A binder for this site on the Uma2 family endonuclease from Granulicella faces a mixed surface, in which nonpolar side chains from helices and strands lie among charged and polar ones. It must cover the nonpolar groups without cutting the polar ones off from water or a hydrogen-bonding partner. The starting design is a 65-residue minibinder with an aspartate-rich tail followed by two helices. All structures and effects described here are computed predictions, and none has been measured.

Target sequence: MAASTLVPLQVYLEPDYRPDCDWIDGEVKERNSGEGQHSNIQVFFIGLFLQHKREWGIRVWPEQRVQVAANRFRVPDVTLTRAIDPFEAIITVAPLLCIEVMSSEQRMSEIEERAKDYLAMGVPMVWIVDPLRRTAFVSDANGHRQVPEELAVPGTEIRVTLQEVFAELDELEGGRGASSDQ

Starting binder sequence: DDDDDDDDDDADDDDDDDDDDGTEAGALRRALRKYFRFLRRSGYPRSSSSTQYARKLFRIANAMQ

Each mutant is compared with the parent sequence, the best design up to that point. Substitutions are always in the binder.

## Mutant 1: positions 35, 49, 50 and 53

With Tyr35→Phe, Ser49→Arg, Ser50→Asp and Tyr53→Phe, the binder is predicted to bind much more weakly. In the parent sequence, Tyr35 lies against the target's Ser39, Asn40 and Val43, while the other three positions make only light contact. The mutant has no reliable placement. Asp50 may bring an unwelcome charge near the target's Glu168, but the four effects cannot be separated.

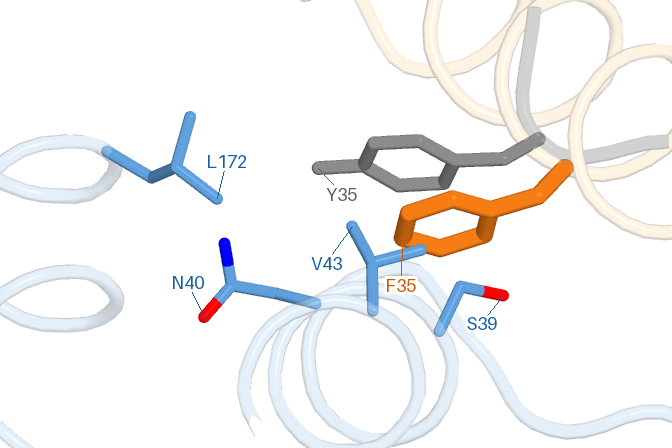
Tyr35→Phe overlaid on the parent's pose near target Ser39, Asn40 and Val43, with the old side chain gray, the new one orange and target residues blue. Throughout, dashed lines are the polar contacts of just the one model drawn; the text follows the consensus of the predictions, so the two can differ.

## Mutant 2: position 53

Tyr53→Phe alone is predicted to weaken binding. The tyrosine grazes the target's Val43, Gly47, Leu48 and Gln51, and without its hydroxyl the docking becomes uncertain. These faint contacts do not explain the loss.

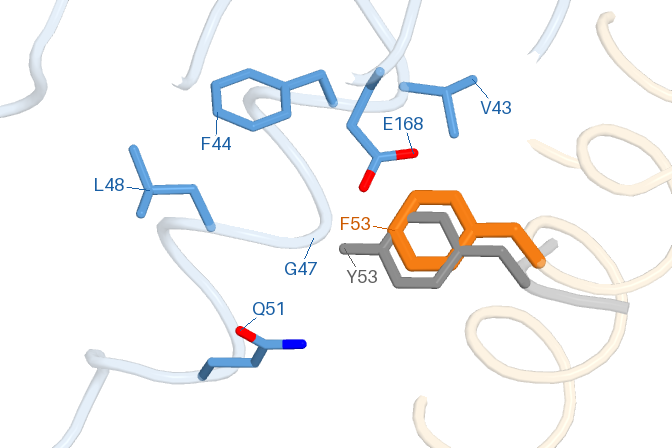
Tyr53→Phe near target Val43, Gly47, Leu48 and Gln51.

## Mutant 3: position 32

The Leu32→Val mutant is predicted to bind far more weakly. Leu32 just reaches the target's Val43, and the mutant finds no dependable pose. Valine is shorter and less suited to helices, so it may fall short of Val43 or unsettle the first helix.

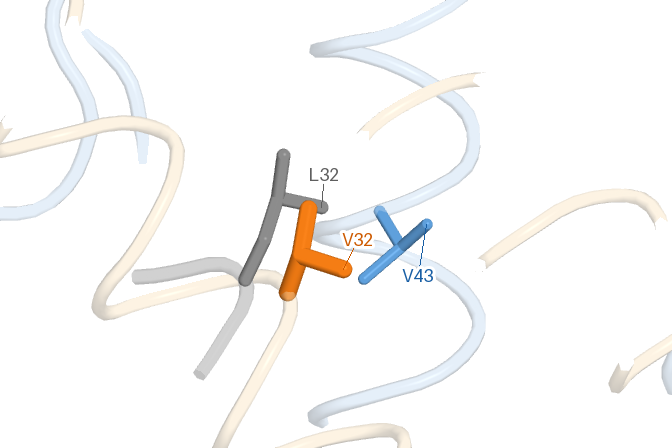
Leu32→Val beside target Val43.

## Mutant 4: positions 27, 34, 35 and 44

Combining Ala27→Leu, Lys34→Ile, Tyr35→Phe and Tyr44→Arg gives much weaker predicted binding. In the parent sequence, Ala27 brushes the target's Trp61, Pro62 and Gln64, Lys34 forms a salt bridge with Glu63, and Tyr44 rests against Leu172. Isoleucine cannot keep that salt bridge, and arginine puts a charge where a ring met a nonpolar partner. Either could contribute, as could the other substitutions, and the new contacts are unresolved.

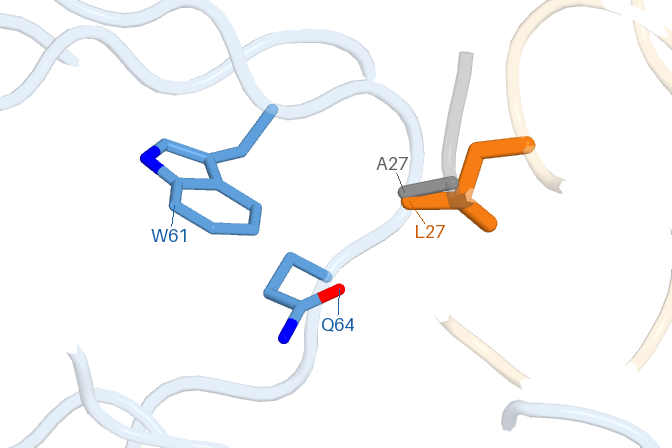
Ala27→Leu overlaid on the parent's pose near target Trp61 and Gln64.

## Mutant 5: position 31

Ala31→Gln is predicted to bind much more weakly. The alanine's methyl group sits against the target's Pro62, whereas the mutant cannot be placed with confidence. A long, polar side chain probably fits poorly where the helix comes so close to a nonpolar ring.

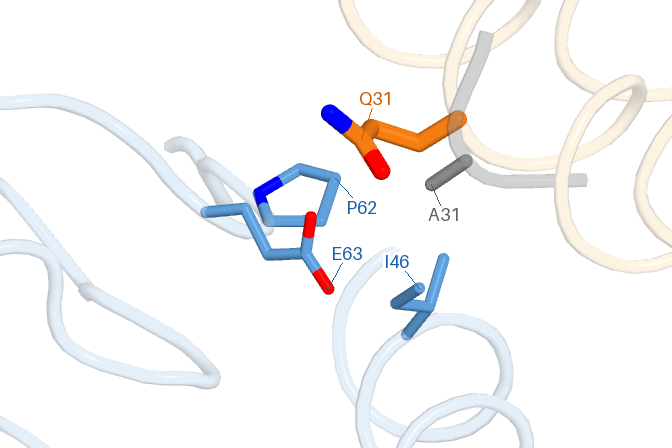
Ala31→Gln among target Ile46, Pro62 and Glu63.

## Mutant 6: position 24

After Glu24→Asp, predicted binding is far weaker. Glu24 forms a salt bridge with the target's Lys53, hydrogen-bonds to the backbone of Val60, and lies along Arg59 and Trp61. No settled pose emerges with aspartate. It keeps the charge but is one methylene shorter, which suggests that the carboxylate needs glutamate's full reach.

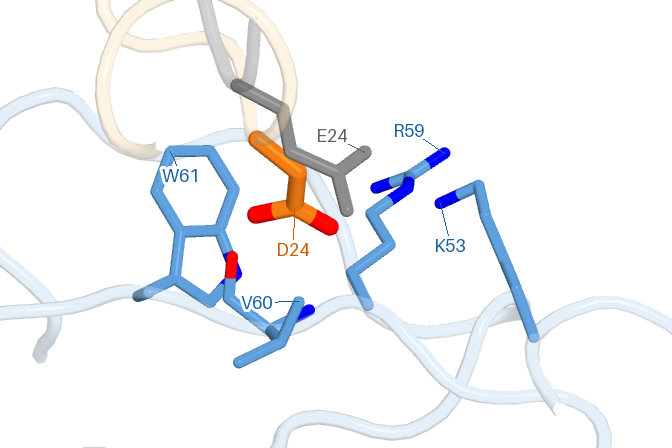
Glu24→Asp overlaid on the parent's pose near target Lys53, Arg59, Val60 and Trp61.

## Mutant 7: position 50

The Ser50→Tyr mutant is expected to bind more weakly. The serine only skims the target's Asn40, Glu168 and Leu172, and the mutant's position is uncertain. There may be room for more than serine here, yet not for a long, rigid ring.

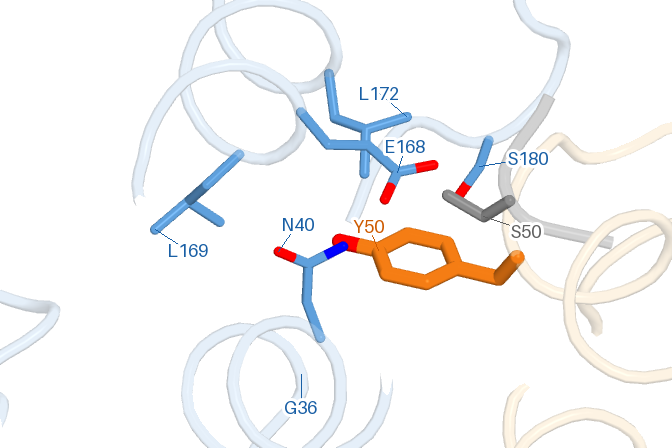
Ser50→Tyr near target Asn40, Glu168 and Leu172.

## Mutant 8: position 19

With Asp19→Ala, the binder is predicted to bind more tightly. Asp19, in the acidic tail, has no lasting contact with the target, whereas Ala19 settles against the target's Asp16. Removing a negative charge plausibly relieves repulsion and lets the tail approach. This mutant becomes the parent sequence.

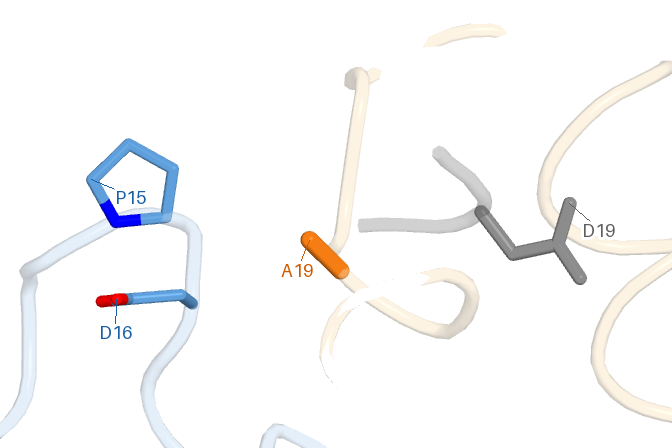
Asp19→Ala near target Pro15 and Asp16, with the earlier binder overlaid on the new pose.

## Mutant 9: position 53

Tyr53→Leu greatly weakens predicted binding. In the present parent sequence, Tyr53 makes only a glancing contact with the target's Gly47, and the leucine mutant has no well-defined pose. As with phenylalanine, the contacts offer little explanation. Both replacements lack the hydroxyl and leucine also lacks the ring, so both features may matter, perhaps to the binder's own fold.

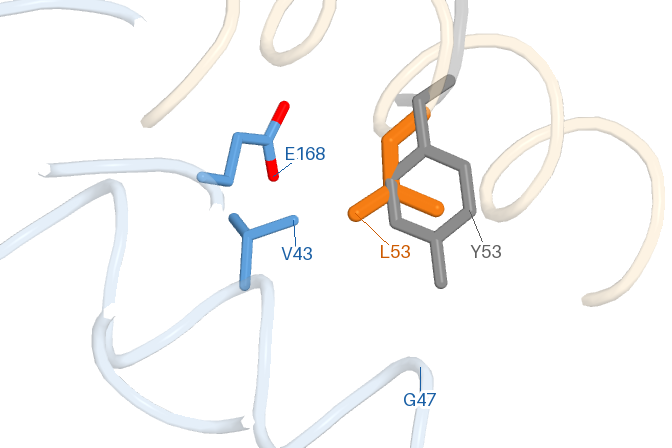
Tyr53→Leu near target Val43, Gly47 and Glu168.

## Mutant 10: positions 22, 24, 27 and 32

The mutant carrying Gly22→Asp, Glu24→Trp, Ala27→Ile and Leu32→Phe is predicted to bind far more weakly. In the parent sequence, Gly22 passes close to the target's Trp61, Gln64, Glu88 and Ala89, Ala27 meets Pro62, and Leu32 meets Val43. Every replacement is larger, and tryptophan cannot reproduce Glu24's salt bridge to the target's Lys53. With the docking unresolved, no single cause can be assigned.

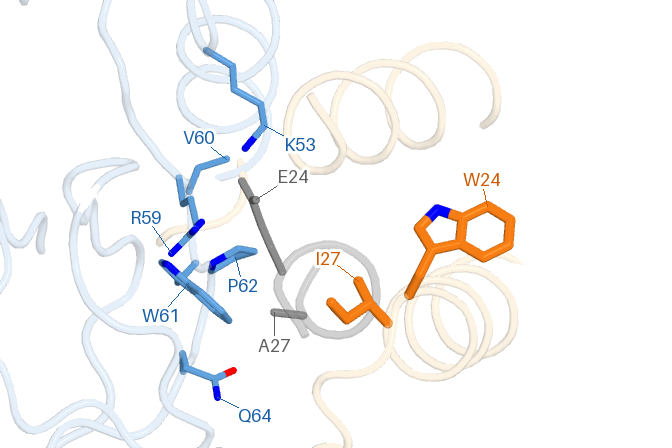
Glu24→Trp and Ala27→Ile overlaid on the parent's pose near target Lys53, Arg59, Trp61 and Pro62.

## Mutant 11: position 27

Predicted binding is much weaker with Ala27→Gly. The substitution removes the methyl group that touches the target's Pro62, and the binder loses its defined placement. Glycine also makes a helix more flexible, so the cost may come from both lost contact and lost order.

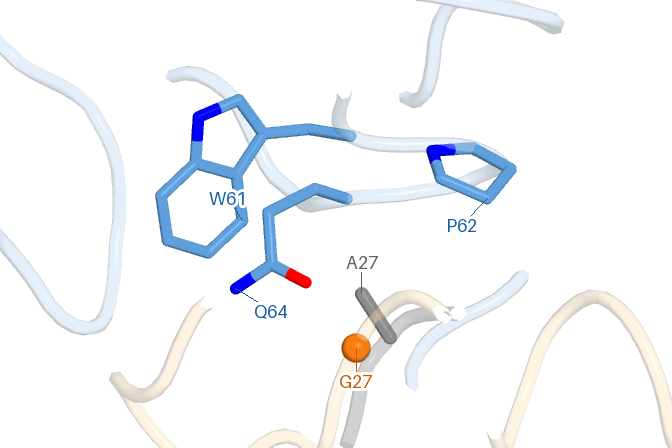
Ala27→Gly overlaid on the parent's pose near target Trp61, Pro62 and Gln64.

## Mutant 12: positions 16, 18, 20 and 28

Together, Asp16→Tyr, Asp18→Trp, Asp20→Phe and Leu28→Phe are predicted to weaken binding sharply. The binder's Asp16 and Asp18 contribute little contact. Its Asp20, however, now forms a salt bridge with the target's Arg65, a hydrogen bond with Gln64 and a backbone hydrogen bond with Pro15. Leu28 nestles among the target's Ile46, Leu50 and Pro62. Losing the carboxylate or crowding that nonpolar patch could each hurt, but the mutant's pose is too uncertain to tell.

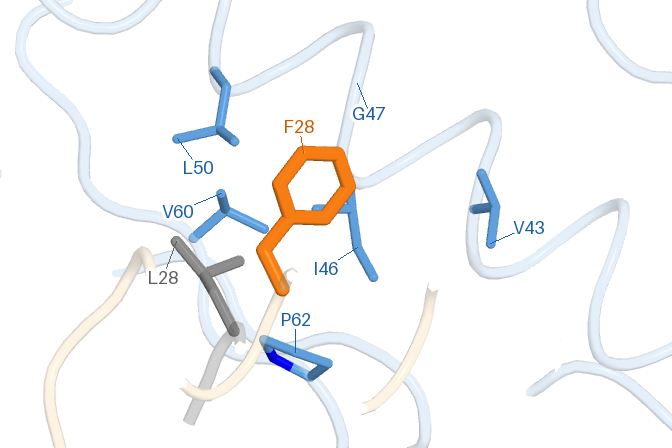
Leu28→Phe among target Ile46, Leu50, Val60 and Pro62.

## Mutant 13: positions 18, 20, 24 and 38

A binder with Asp18→Glu, Asp20→Gln, Glu24→Asn and Phe38→Tyr is predicted to bind much more weakly. Although these substitutions look conservative, two of them neutralize the partners of the target's Arg65 and Lys53. Asn24 is also short, like the aspartate tried earlier. No trustworthy pose results, so the effect at position 38, beside the target's Glu35 and Gly36, is unknown.

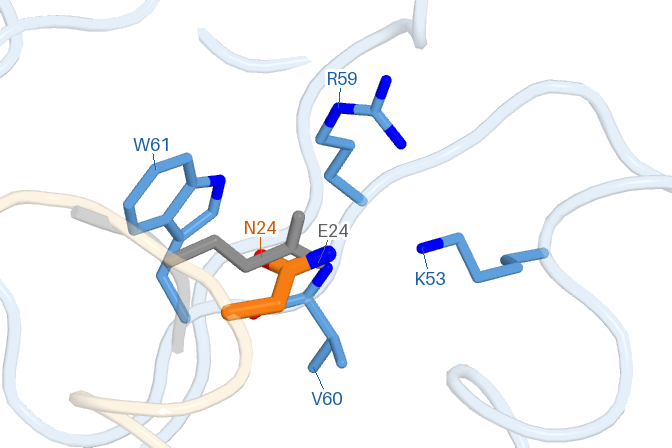
Glu24→Asn near target Lys53, Arg59, Val60 and Trp61.

## Mutant 14: positions 26, 38, 49 and 50

Gly26→Ala, Phe38→Tyr, Ser49→Pro and Ser50→Leu together give a mutant that is predicted to bind more tightly. Tyr38 keeps the ring's contacts with the target's Glu35 and Gly36, reaches Ser39, and adds a hydrogen bond to the Gly36 backbone. Where Ser50 hardly met the target's Glu168, Leu50 lies against Asn40 and Leu172, perhaps fitting where tyrosine was too large.

Pro49 gains light contact with the target's Glu171 and Leu172. Ala26, like the glycine before it, makes no steady contact but may stiffen the helix. The gain belongs to the set, and all four substitutions enter the parent sequence.

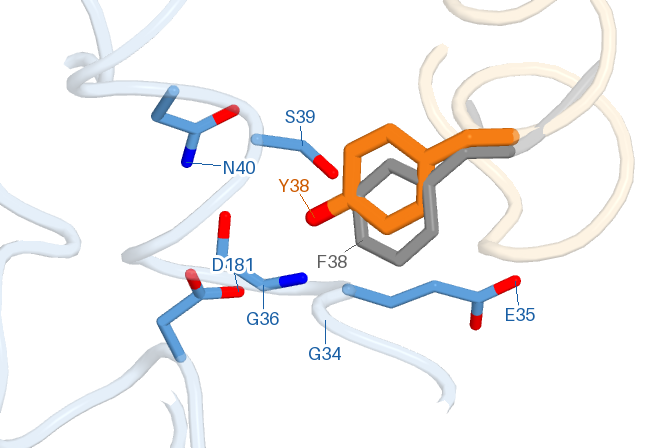
Phe38→Tyr near target Glu35, Gly36 and Ser39.

## Mutant 15: position 28

Leu28→Met is predicted to bind far more weakly. Methionine retains leucine's contacts with the target's Leu50 and Pro62 and extends to Ile46 and Val60, so the contacts do not account for the result. Its flexible, unbranched chain may be costly to hold in place.

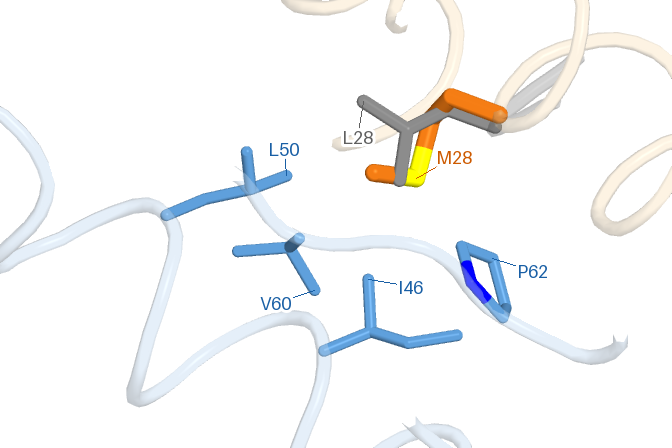
Leu28→Met among target Ile46, Leu50, Val60 and Pro62.

## Mutant 16: position 35

On its own, Tyr35→Phe gives weaker predicted binding. The ring still covers the target's Ser39, Asn40 and Val43, but the hydrogen bond to Asn40 disappears. That bond is the likely difference, since a partly covered amide benefits from a polar partner. The same substitution may have contributed to the losses in mutants 1 and 4.

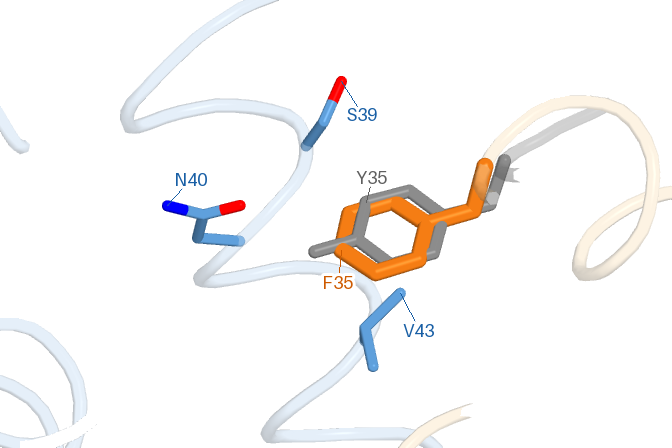
Tyr35→Phe beside target Ser39, Asn40 and Val43.

## Mutant 17: position 28

The Leu28→Ile mutant is predicted to bind more tightly. Isoleucine keeps the contacts with the target's Leu50 and Pro62 and adds Val60. Methionine also reached Val60, so the advantage more likely lies in isoleucine's compact, branched shape.

The rest of the interface shifts too. The binder's Leu32 gains contact with Val43, its Leu50 trades Asn40 for Glu168, and its Tyr44 forms a hydrogen bond to the Leu172 backbone. Meanwhile Tyr38 draws away from the target's Ser39, and Tyr53 from Val43. Ile28 is carried into the parent sequence.

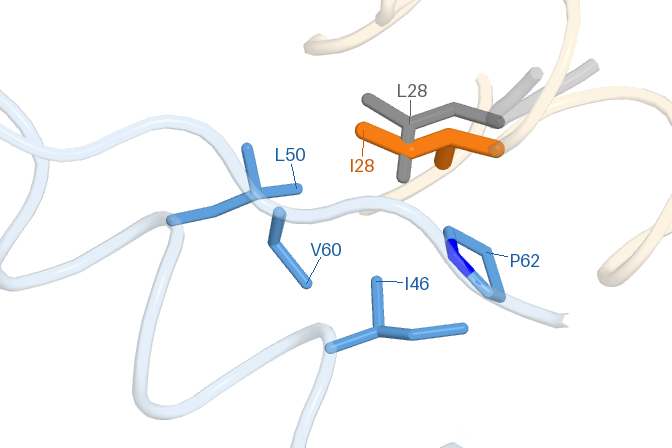
Leu28→Ile among target Ile46, Leu50, Val60 and Pro62.

## Mutant 18: position 27

With Ala27→Met, the binder is predicted to bind about as tightly as before. Alanine lightly touches the target's Trp61, Pro62 and Gln64, while methionine makes fuller contact with Trp61 and Gln64 for no net gain. The position evidently accepts a longer, flexible side chain, although glycine was costly. The parent sequence keeps alanine.

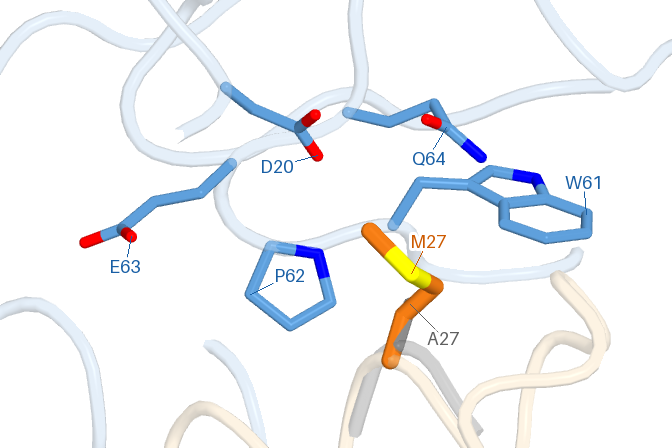
Ala27→Met near target Trp61, Pro62 and Gln64.

## What this target asks of a binder

The best design is mutant 17, which carries Asp19→Ala, Gly26→Ala, Leu28→Ile, Phe38→Tyr, Ser49→Pro and Ser50→Leu. It is predicted, with a confidently modelled interface, to bind far more tightly than the starting design.

Final binder sequence: DDDDDDDDDDADDDDDDDADDGTEAAAIRRALRKYFRYLRRSGYPRSSPLTQYARKLFRIANAMQ

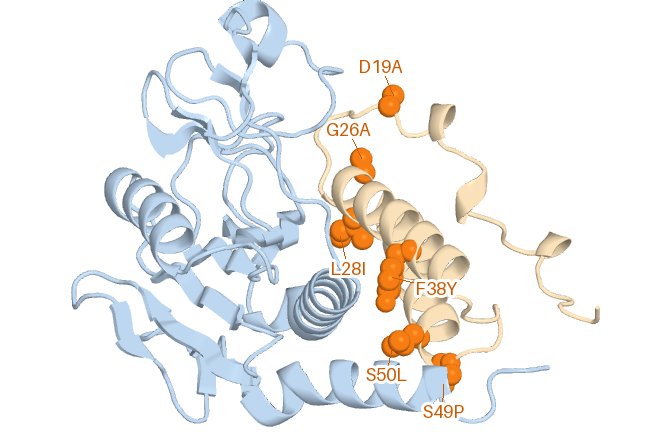
The final complex, with the target pale blue, the binder pale orange and the side chains that differ from the start as orange spheres.

The predictions favor a first helix that fits the target's nonpolar patch closely: isoleucine at 28 against Leu50, Val60 and Pro62, a small alanine at 31 against Pro62, and leucine at 32 against Val43. On either side, they favor polar groups with the reach to meet their partners: glutamate at 24 for the target's Lys53 and Val60 backbone, and tyrosine at 35 for Asn40. The binder's Arg30 and Lys34 form salt bridges with the target's Asp20 and Glu63, though neither was tested alone.

Further along the binder, Tyr38 covers the target's Gly36, Tyr44 meets Leu172 and Arg176, and Leu50 meets Glu168 and Leu172. Leu57 and Met64 extend the interface to the target's Gly47 and Leu50. The support for tyrosine at 38 and leucine at 50 comes only from a combined mutant.

The predictions also favor keeping Tyr53 despite its sparse contact, and alanine over aspartate at 19, near the target's Asp16. They argue against shortening the side chains at 24 or 32, and against glycine at 27, methionine at 28, glutamine at 31, phenylalanine at 35 and tyrosine at 50. At this site, shape and well-placed polar groups appear to matter more than added contact.